Substitutions in a minibinder against a Listeria YopX domain protein

A tyrosine set in a loop of glycines and serines marks the site on this target, a YopX domain-containing protein from Listeria. Two adjacent tyrosines and several acidic residues also face the binder, a 93-residue, three-helix design. Every structure and binding effect below is computed by a prediction model, and none is measured.

Target sequence: MIRINDLWNREELLIKNGIHFSDGSGVEVEISYYPVPDIKKGHYFSFLDVYKEDQENMTKIDVFKEIKLSNGFYCCVGEGSYGSEGFVAYLDERKNLLWVLYSETSNPFVNIMEECEGIVVAESSANFKIRLDVNKPTSLILK

Starting binder sequence: MRRARRRRPRSSKEILARAEELIREMGDEEAERFREMLEAAKDVYNVRLGMAWDPEFAELFTEEDEERFRGVLRRLNIMLLVIERRAEERRAQ

Folding the sequences together gives this model.
């Protein structure tokens, strides 16, 4: 059975707006920046259900920046291959994917920093920032 | 929202390699002028794409327009990334 980590290891993500967790659960998140930045959270979803619905609806990703966090884990940011896409990923000490925020509409995330222990701020090329708690990414907000 | 048909995207490796070749030969003033031009273009295309997704303005744009805007933005962002990496390398020396 395919899992999100299998896609991640192939440098791929499902084109589904939201936070994808390594356990196969997900939370819909819509990010827009016009006319002003906005984040809307939606329903839970299942990775397997989304994958079965359209196994070809995937994007190739490129990592633009990776940082090592104070807890020894990693965050990285980047884009997809169709344009206007962005992601923020949280990886364990061995760089296994724990969760990834993916958006078709955020534009690429091009920078990331650890603001304080467990809190990261990612910057979109569309000139807005998001703040995430790596232990509860569903609490993400605009900064 | 996914559209029914998408063109196969060009490899990021090819775009990066071309951007690195172009930018490598620039002097610092030339690279900064190019960065400013790319930032201005990026801002224009960000607005165009945002309007294409906005129900209030979407009827002014076709699906082909949207695909073109996304493709241009991808290239602009890659070139800006290359310029930023060059600047970081020069500051570290």
């Amino acid at each position: 059975m395919i899992r999100i980590n299998d896609l991640w290891n192939r440098e791929e993500l499902l084109i589904k707006n939201g936070i994808h967790f390594s356990d196969g659960s997900g939370v819909e998140v819509e990010i827009s920046y016009y006319p002003v930045p906005d984040i809307k959270k939606g329903h839970y979803f299942s990775f397997l259900d989304v994958y079965k619905e359209d196994q070809e609806n995937m994007t190739k990703i490129d990592v633009f920046k990776e940082i090592k966090l104070s807890n020894g884990f990693y965050c990285c940011v980047g884009e997809g291959s169709y344009g206007s896409e962005g992601f923020v990923a949280y990886l364990d000490e061995r760089k296994n994917l724990l969760w990834v925020l993916y958006s078709e509409t955020s534009n690429p995330f091009v920078n990331i920093m650890e603001e304080c222990e467990g809190i990261v701020v990612a910057e979109s090329s569309a000139n807005f920032k998001i703040r995430l708690d790596v232990n509860k990414p569903t609490s993400l907000i605009l900064k | 929202m996914r559209r029914a048909r998408r063109r196969r995207p060009r490899s990021s490796k090819e775009i990066l390699a071309r951007a690195e070749e172009l930018i490598r030969e620039m002097g610092d003033e030339e690279a900064e002028r190019f960065r400013e031009m790319l930032e201005a273009a990026k801002d224009v295309y960000n607005v165009r794409l945002g309007m294409a997704w906005d129900p209030e303005f979407a009827e002014l744009f076709t699906e082909e327009d949207e695909e073109r805007f996304r493709g241009v933005l991808r290239r602009l962002n890659i070139m800006l990334l290359v310029i930023e990496r060059r600047a970081e390398e020069r500051r570290a020396q």

Each variant is built on and compared with the current lead, initially the starting binder. Substituted residues belong to the binder, and their contact partners to the target.

R70S replaces a helix 3 arginine that lies against target Tyr82, Gly83 and Ser84, hydrogen bonding to the last two. In a word, the prediction is worse, and by a wide margin. No reliable complex emerges, probably because serine is too short to reach this loop.

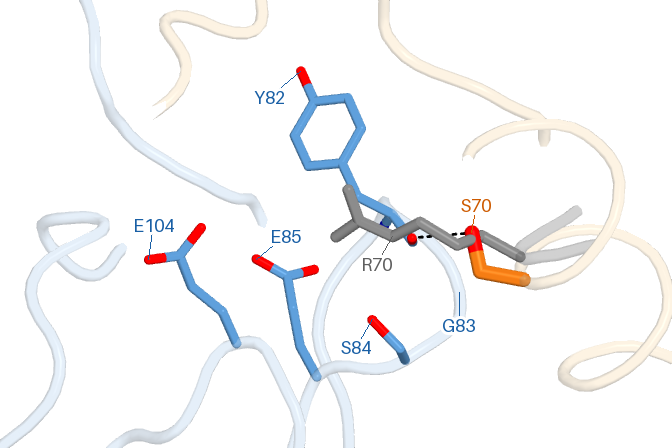
R70S beside target Tyr82, Gly83 and Ser84, with the old side chain gray, the new one orange and target residues blue. These views use one predicted model apiece and draw its polar contacts as dashes; only those that persist from model to model count as bonds in the text.

M51Q changes a helix 2 methionine resting on target Tyr34. The computed hold on the target is tighter, and this variant becomes the current lead. Glutamine keeps the packing and adds a hydrogen bond to Tyr34, which may explain the gain, although binder Arg70 loses its bonds to Gly83 and Ser84.

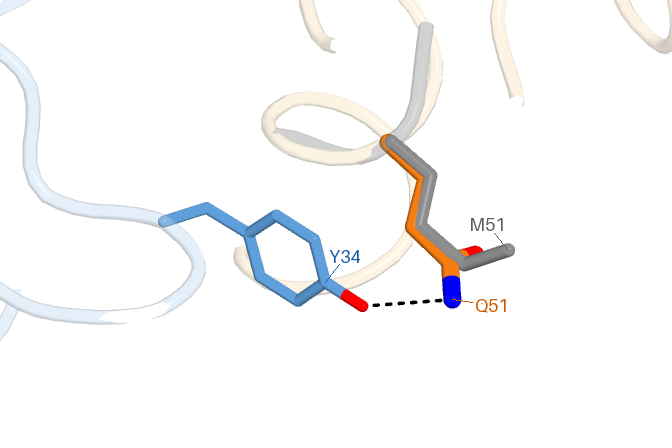
M51Q beside target Tyr34.

M1Y/L49M/Q51K alters the terminal methionine, which grazes target Glu104 and Thr105, a helix 2 leucine that brushes Tyr33, Ser84 and Asn107, and the glutamine bonded to Tyr34. The combination is a major setback for predicted binding. The binder sits differently, and none of the new residues makes a lasting contact. No single substitution can be blamed.

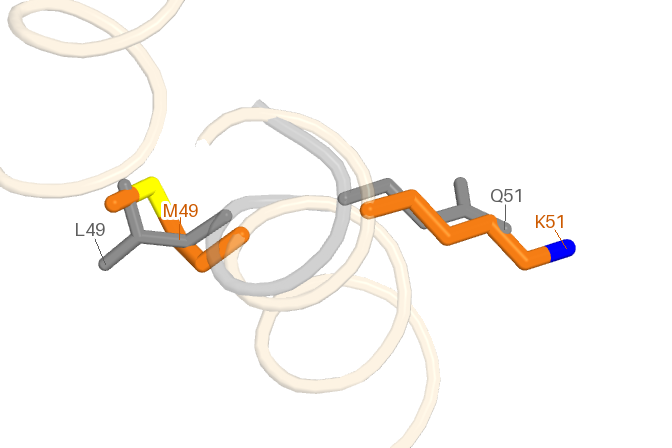
L49M and Q51K, with the old binder laid onto the new pose.

K42D reverses the charge of a helix 2 lysine that packs against target Ser125 and hydrogen bonds to its backbone. The binder is predicted to bind far worse, with no dependable placement. Aspartate is short and cannot donate that bond, and its charge probably suits this acidic target poorly.

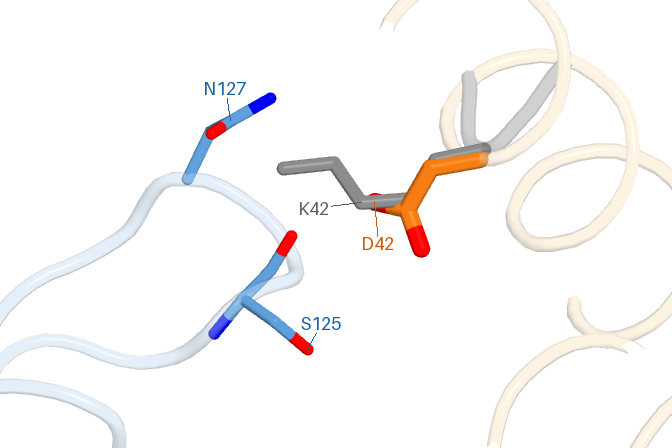
K42D near target Ser125 and Asn127, with the variant laid onto the earlier pose.

Q51W exchanges the glutamine bonded to target Tyr34 for tryptophan. It would seem to leave modelled affinity lower. Tryptophan also packs against and bonds to Tyr34, and binder Arg70 regains its two hydrogen bonds, but binder Phe57 loses contact with Tyr34. The bulky ring may crowd its neighbour.

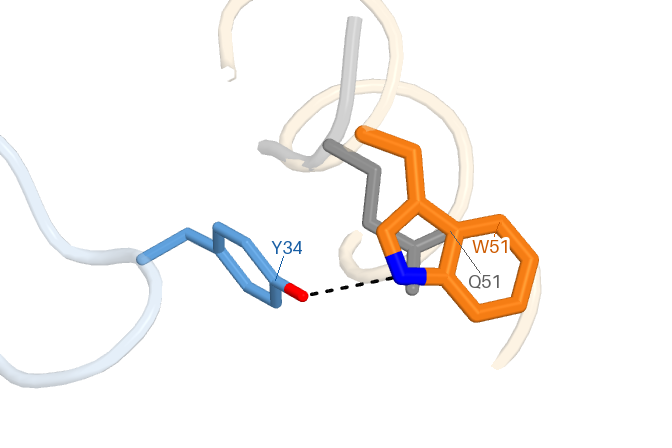
Q51W beside target Tyr34.

N46E replaces a helix 2 asparagine that hydrogen bonds to target Tyr33, Asn107 and the Ser125 backbone and touches Ala126. This leaves a much weaker predicted binder. Glutamate preserves most contacts but loses the bond to Ser125. The missing amide donor and the added negative charge are plausible causes.

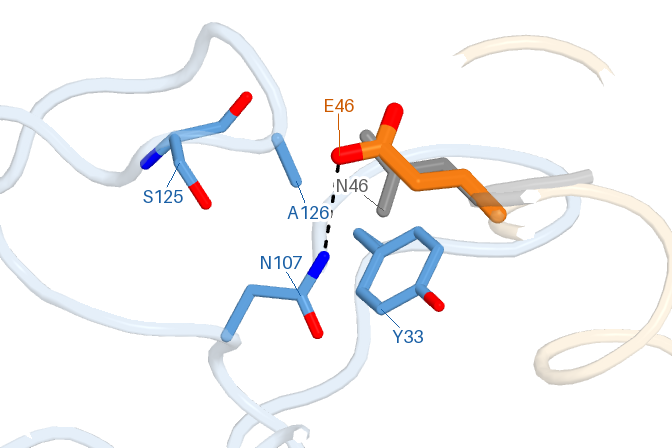
N46E among target Tyr33, Asn107, Ser125 and Ala126.

K42S shortens the lysine bonded to the target's Ser125 backbone. The computed result is, in short, much worse. Serine makes no persistent contact, and binder Gln51 loses its bond to Tyr34 as other contacts shift. Since serine is neutral, the acidic charge of aspartate is probably not the whole problem here, and lysine's reach appears to matter.

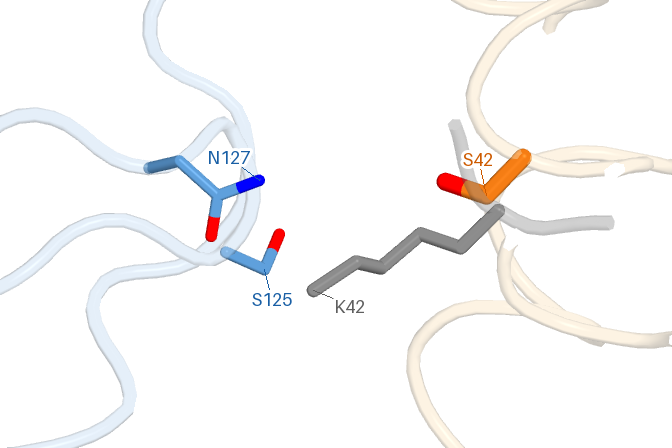
K42S near target Ser125 and Asn127.

I15L changes a helix 1 isoleucine that has no regular contact with the target. The predicted grip tightens, and the variant becomes the current lead. Leucine also stays clear of the target, but binder Arg7 now meets Tyr82, Ser12 trades a bond to Asp62 for one to Glu79, and Asn46 gains a bond to Tyr33. Some other contacts lapse. The benefit is presumably indirect, perhaps because leucine fits a helix better than a β-branched residue does.

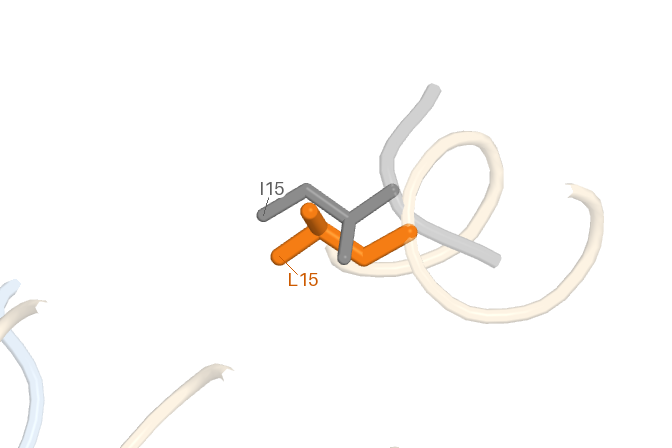
I15L, with no target residue close enough to draw.

S11Y enlarges a loop serine, just before helix 1, that skims target Lys60 and Asp62. In this binder it is a large setback for computed binding. Tyrosine finds no stable partner, while binder Arg7 leaves Tyr82 and Asn46 loses a bond to Tyr33. Serine often caps the start of a helix, and losing such a cap could unsettle this region.

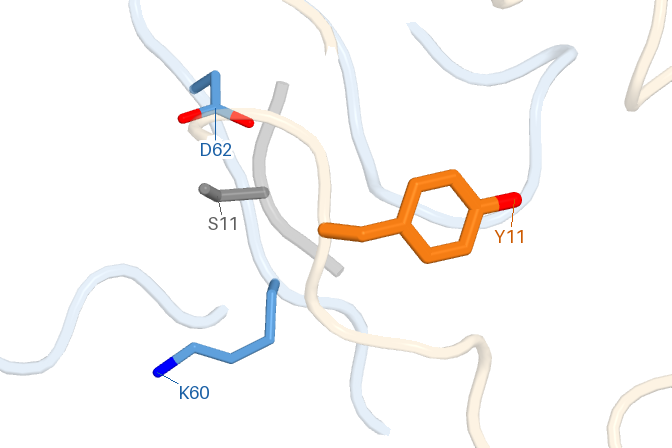
S11Y near target Lys60 and Asp62.

R2L/R10H/S12K replaces two loop arginines, the first lightly touching target Asp54, Asn57 and Glu104 and the second Ser81, along with a helix 1 serine bonded to Asp62 and Glu79. The binder ends up binding far worse in the prediction. Leu2 nonetheless packs against target Ile15, Tyr82, Glu85 and Glu104, and Lys12 forms a salt bridge with Asp62, while His10 is unengaged. The Glu79 bond and binder Lys13's salt bridge to Asp62 disappear, so the new contacts come at a cost that cannot be assigned to one substitution.

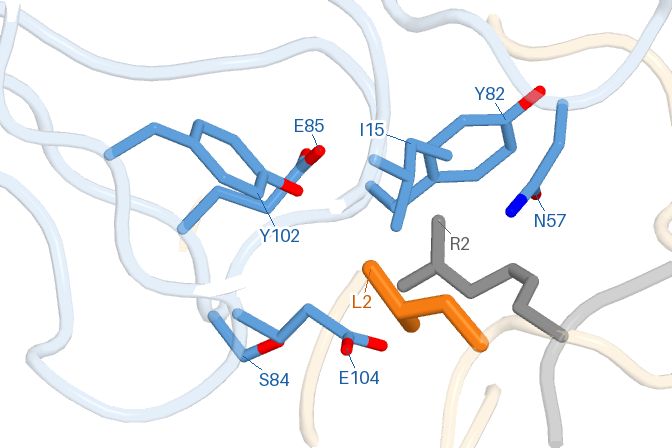
R2L beside target Ile15, Tyr82, Glu85 and Glu104.

K42W puts tryptophan in place of the lysine, which now bonds to target Asn127 as well as the Ser125 backbone. Predicted affinity appears far lower, and the model finds no convincing arrangement. Like aspartate and serine, tryptophan lacks the long, flexible arm and positive tip that this position seems to need.

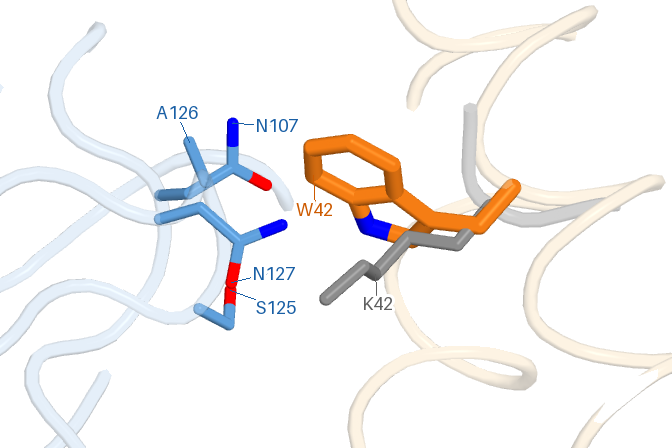
K42W near target Asn107, Ser125, Ala126 and Asn127.

R7K/G50A/Q51K alters a loop arginine that packs against and bonds to target Tyr82, a helix 2 glycine grazing Tyr33 and Tyr34, and the glutamine resting on Tyr34. The result is a stronger predicted binder and becomes the current lead. Both lysines make only glancing contact, but Ala50 and binder Val47 now pack against Tyr34, and binder Pro9 and Ser12 recover contacts with Ser81 and Asp62. Alanine may steady the helix while offering the ring a methyl group, though its contribution is not isolated. Lys51 is evidently tolerable in this setting.

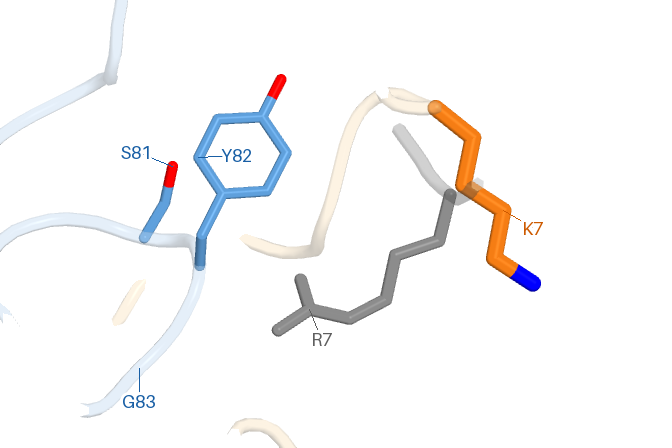
R7K beside target Ser81, Tyr82 and Gly83.

K13E/L49A/R74Q changes the lysine paired with target Asp62, the leucine brushing Tyr33 and Ser84, and a helix 3 arginine that forms a salt bridge with Glu79, bonds to the Ser81 backbone and touches Gly83. Put briefly, predicted binding is far worse. No trustworthy complex forms. Removing the partners of two target carboxylates is a likely cause, but the three effects cannot be separated.

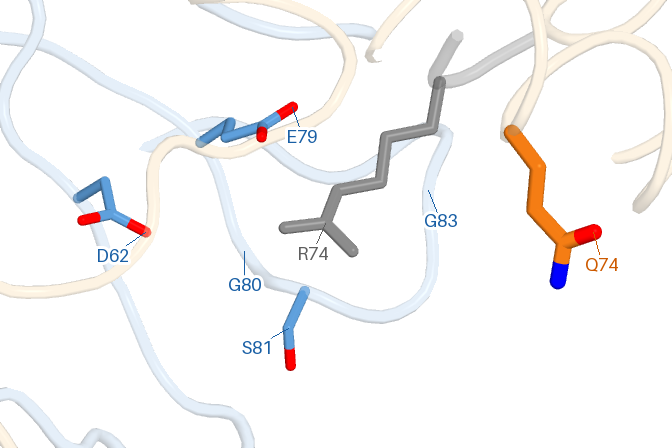
R74Q and target Asp62, Glu79, Ser81 and Gly83, with the variant laid onto the earlier pose.

L49M alone replaces the leucine at the edge of target Tyr33 and Ser84. The modelled hold is looser. Methionine only skims Tyr33, although binder Arg2 gains contact with Asn57 and Arg8 a salt bridge to Glu12. The contacts do not explain the decline, which may reflect packing within the binder.

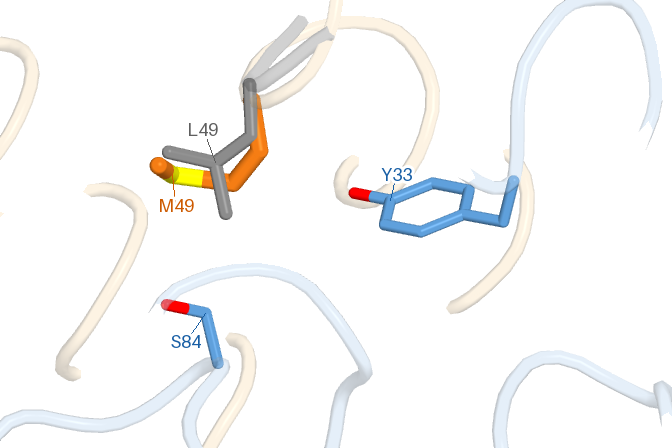
L49M near target Tyr33 and Ser84.

R10K swaps a loop arginine with no consistent target contact for lysine. The change is neutral for predicted binding, and the current lead is retained. Lysine just reaches Ser81, and binder Arg8 pairs with Glu12. Preserving the charge at a peripheral position probably disturbs little.

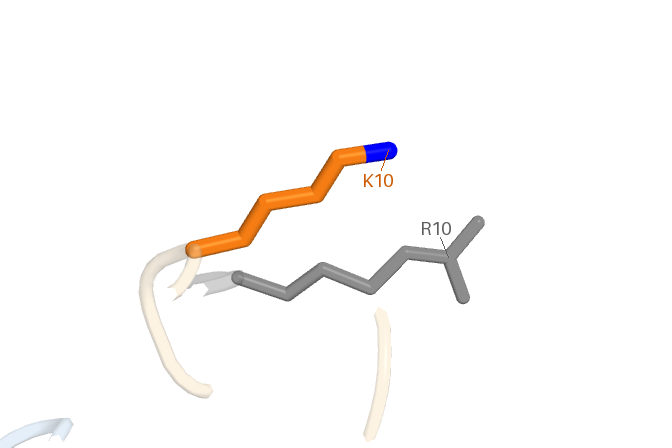
R10K, with no target residue close enough to draw.

R74N replaces only the arginine that engages target Glu79, Ser81 and Gly83. The binder is expected to bind much worse and has no well-defined placement. Short, neutral asparagine cannot form the salt bridge. This supports the inference that losing Arg74 could alone account for the earlier result with R74Q.

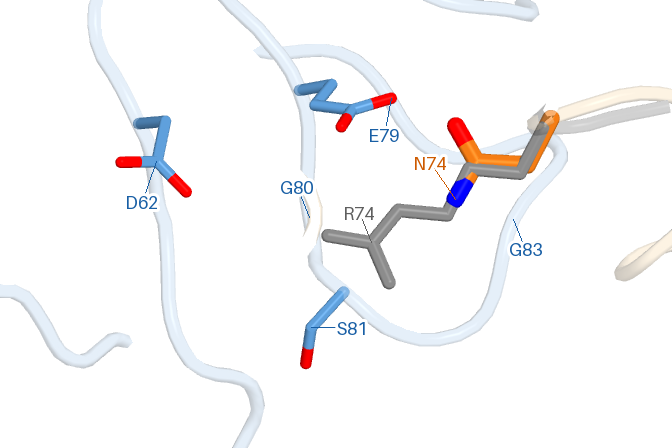
R74N and target Glu79, Ser81 and Gly83, with the variant laid onto the earlier pose.

L73F enlarges a helix 3 leucine that packs against target Ser84. It would seem to leave computed affinity far lower, again without a credible complex. The rigid aromatic ring may not fit the space that leucine fills.

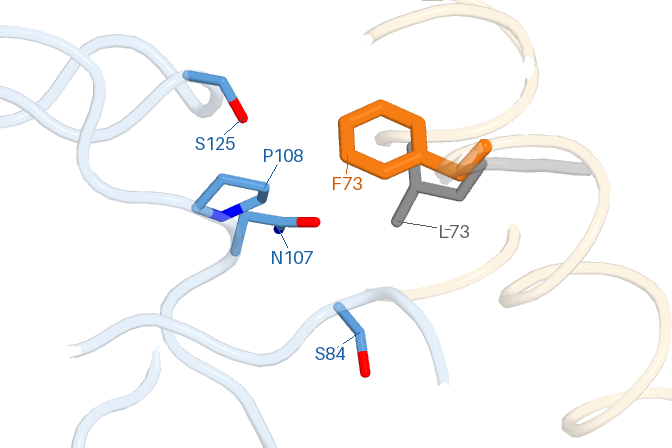
L73F near target Ser84, Asn107, Pro108 and Ser125.

The best design overall is the R7K/G50A/Q51K variant, which differs from the start by R7K/I15L/G50A/M51K. Its predicted binding is far better than the starting binder's, and its interface is modelled with confidence.

Final binder sequence: MRRARRKRPRSSKELLARAEELIREMGDEEAERFREMLEAAKDVYNVRLAKAWDPEFAELFTEEDEERFRGVLRRLNIMLLVIERRAEERRAQ

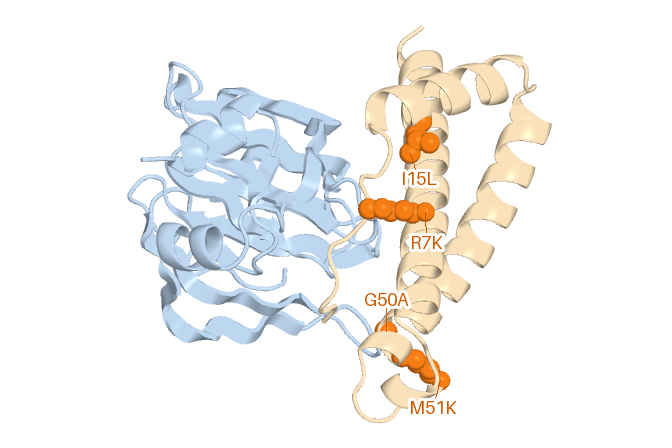
The final complex, with the target pale blue, the binder pale orange and the changed side chains as orange spheres.

Against this target, the predictions favor long, positive side chains at three binder positions: Arg74 for target Glu79 and Ser81, Arg70 for the Tyr82 to Ser84 loop, and Lys42 for the Ser125 backbone. They also favor a neutral amide at Asn46, facing Tyr33 and Asn107, and leucine at position 73 against Ser84. Binder Ser12 and Lys13 engage Asp62, though neither is tested alone. Binder Trp53, Asn77 and Leu81 provide further, untested contacts with Tyr33, Ser125 and Phe64, respectively.

The best design meets target Tyr34 with compact nonpolar residues, Val47 and Ala50, and keeps Ser11, Leu15 and Leu49, which seem to act indirectly. The predictions argue against shortening the three basic side chains, placing acids at binder positions 42 or 46, and introducing aromatic bulk at positions 11, 42, 51 or 73.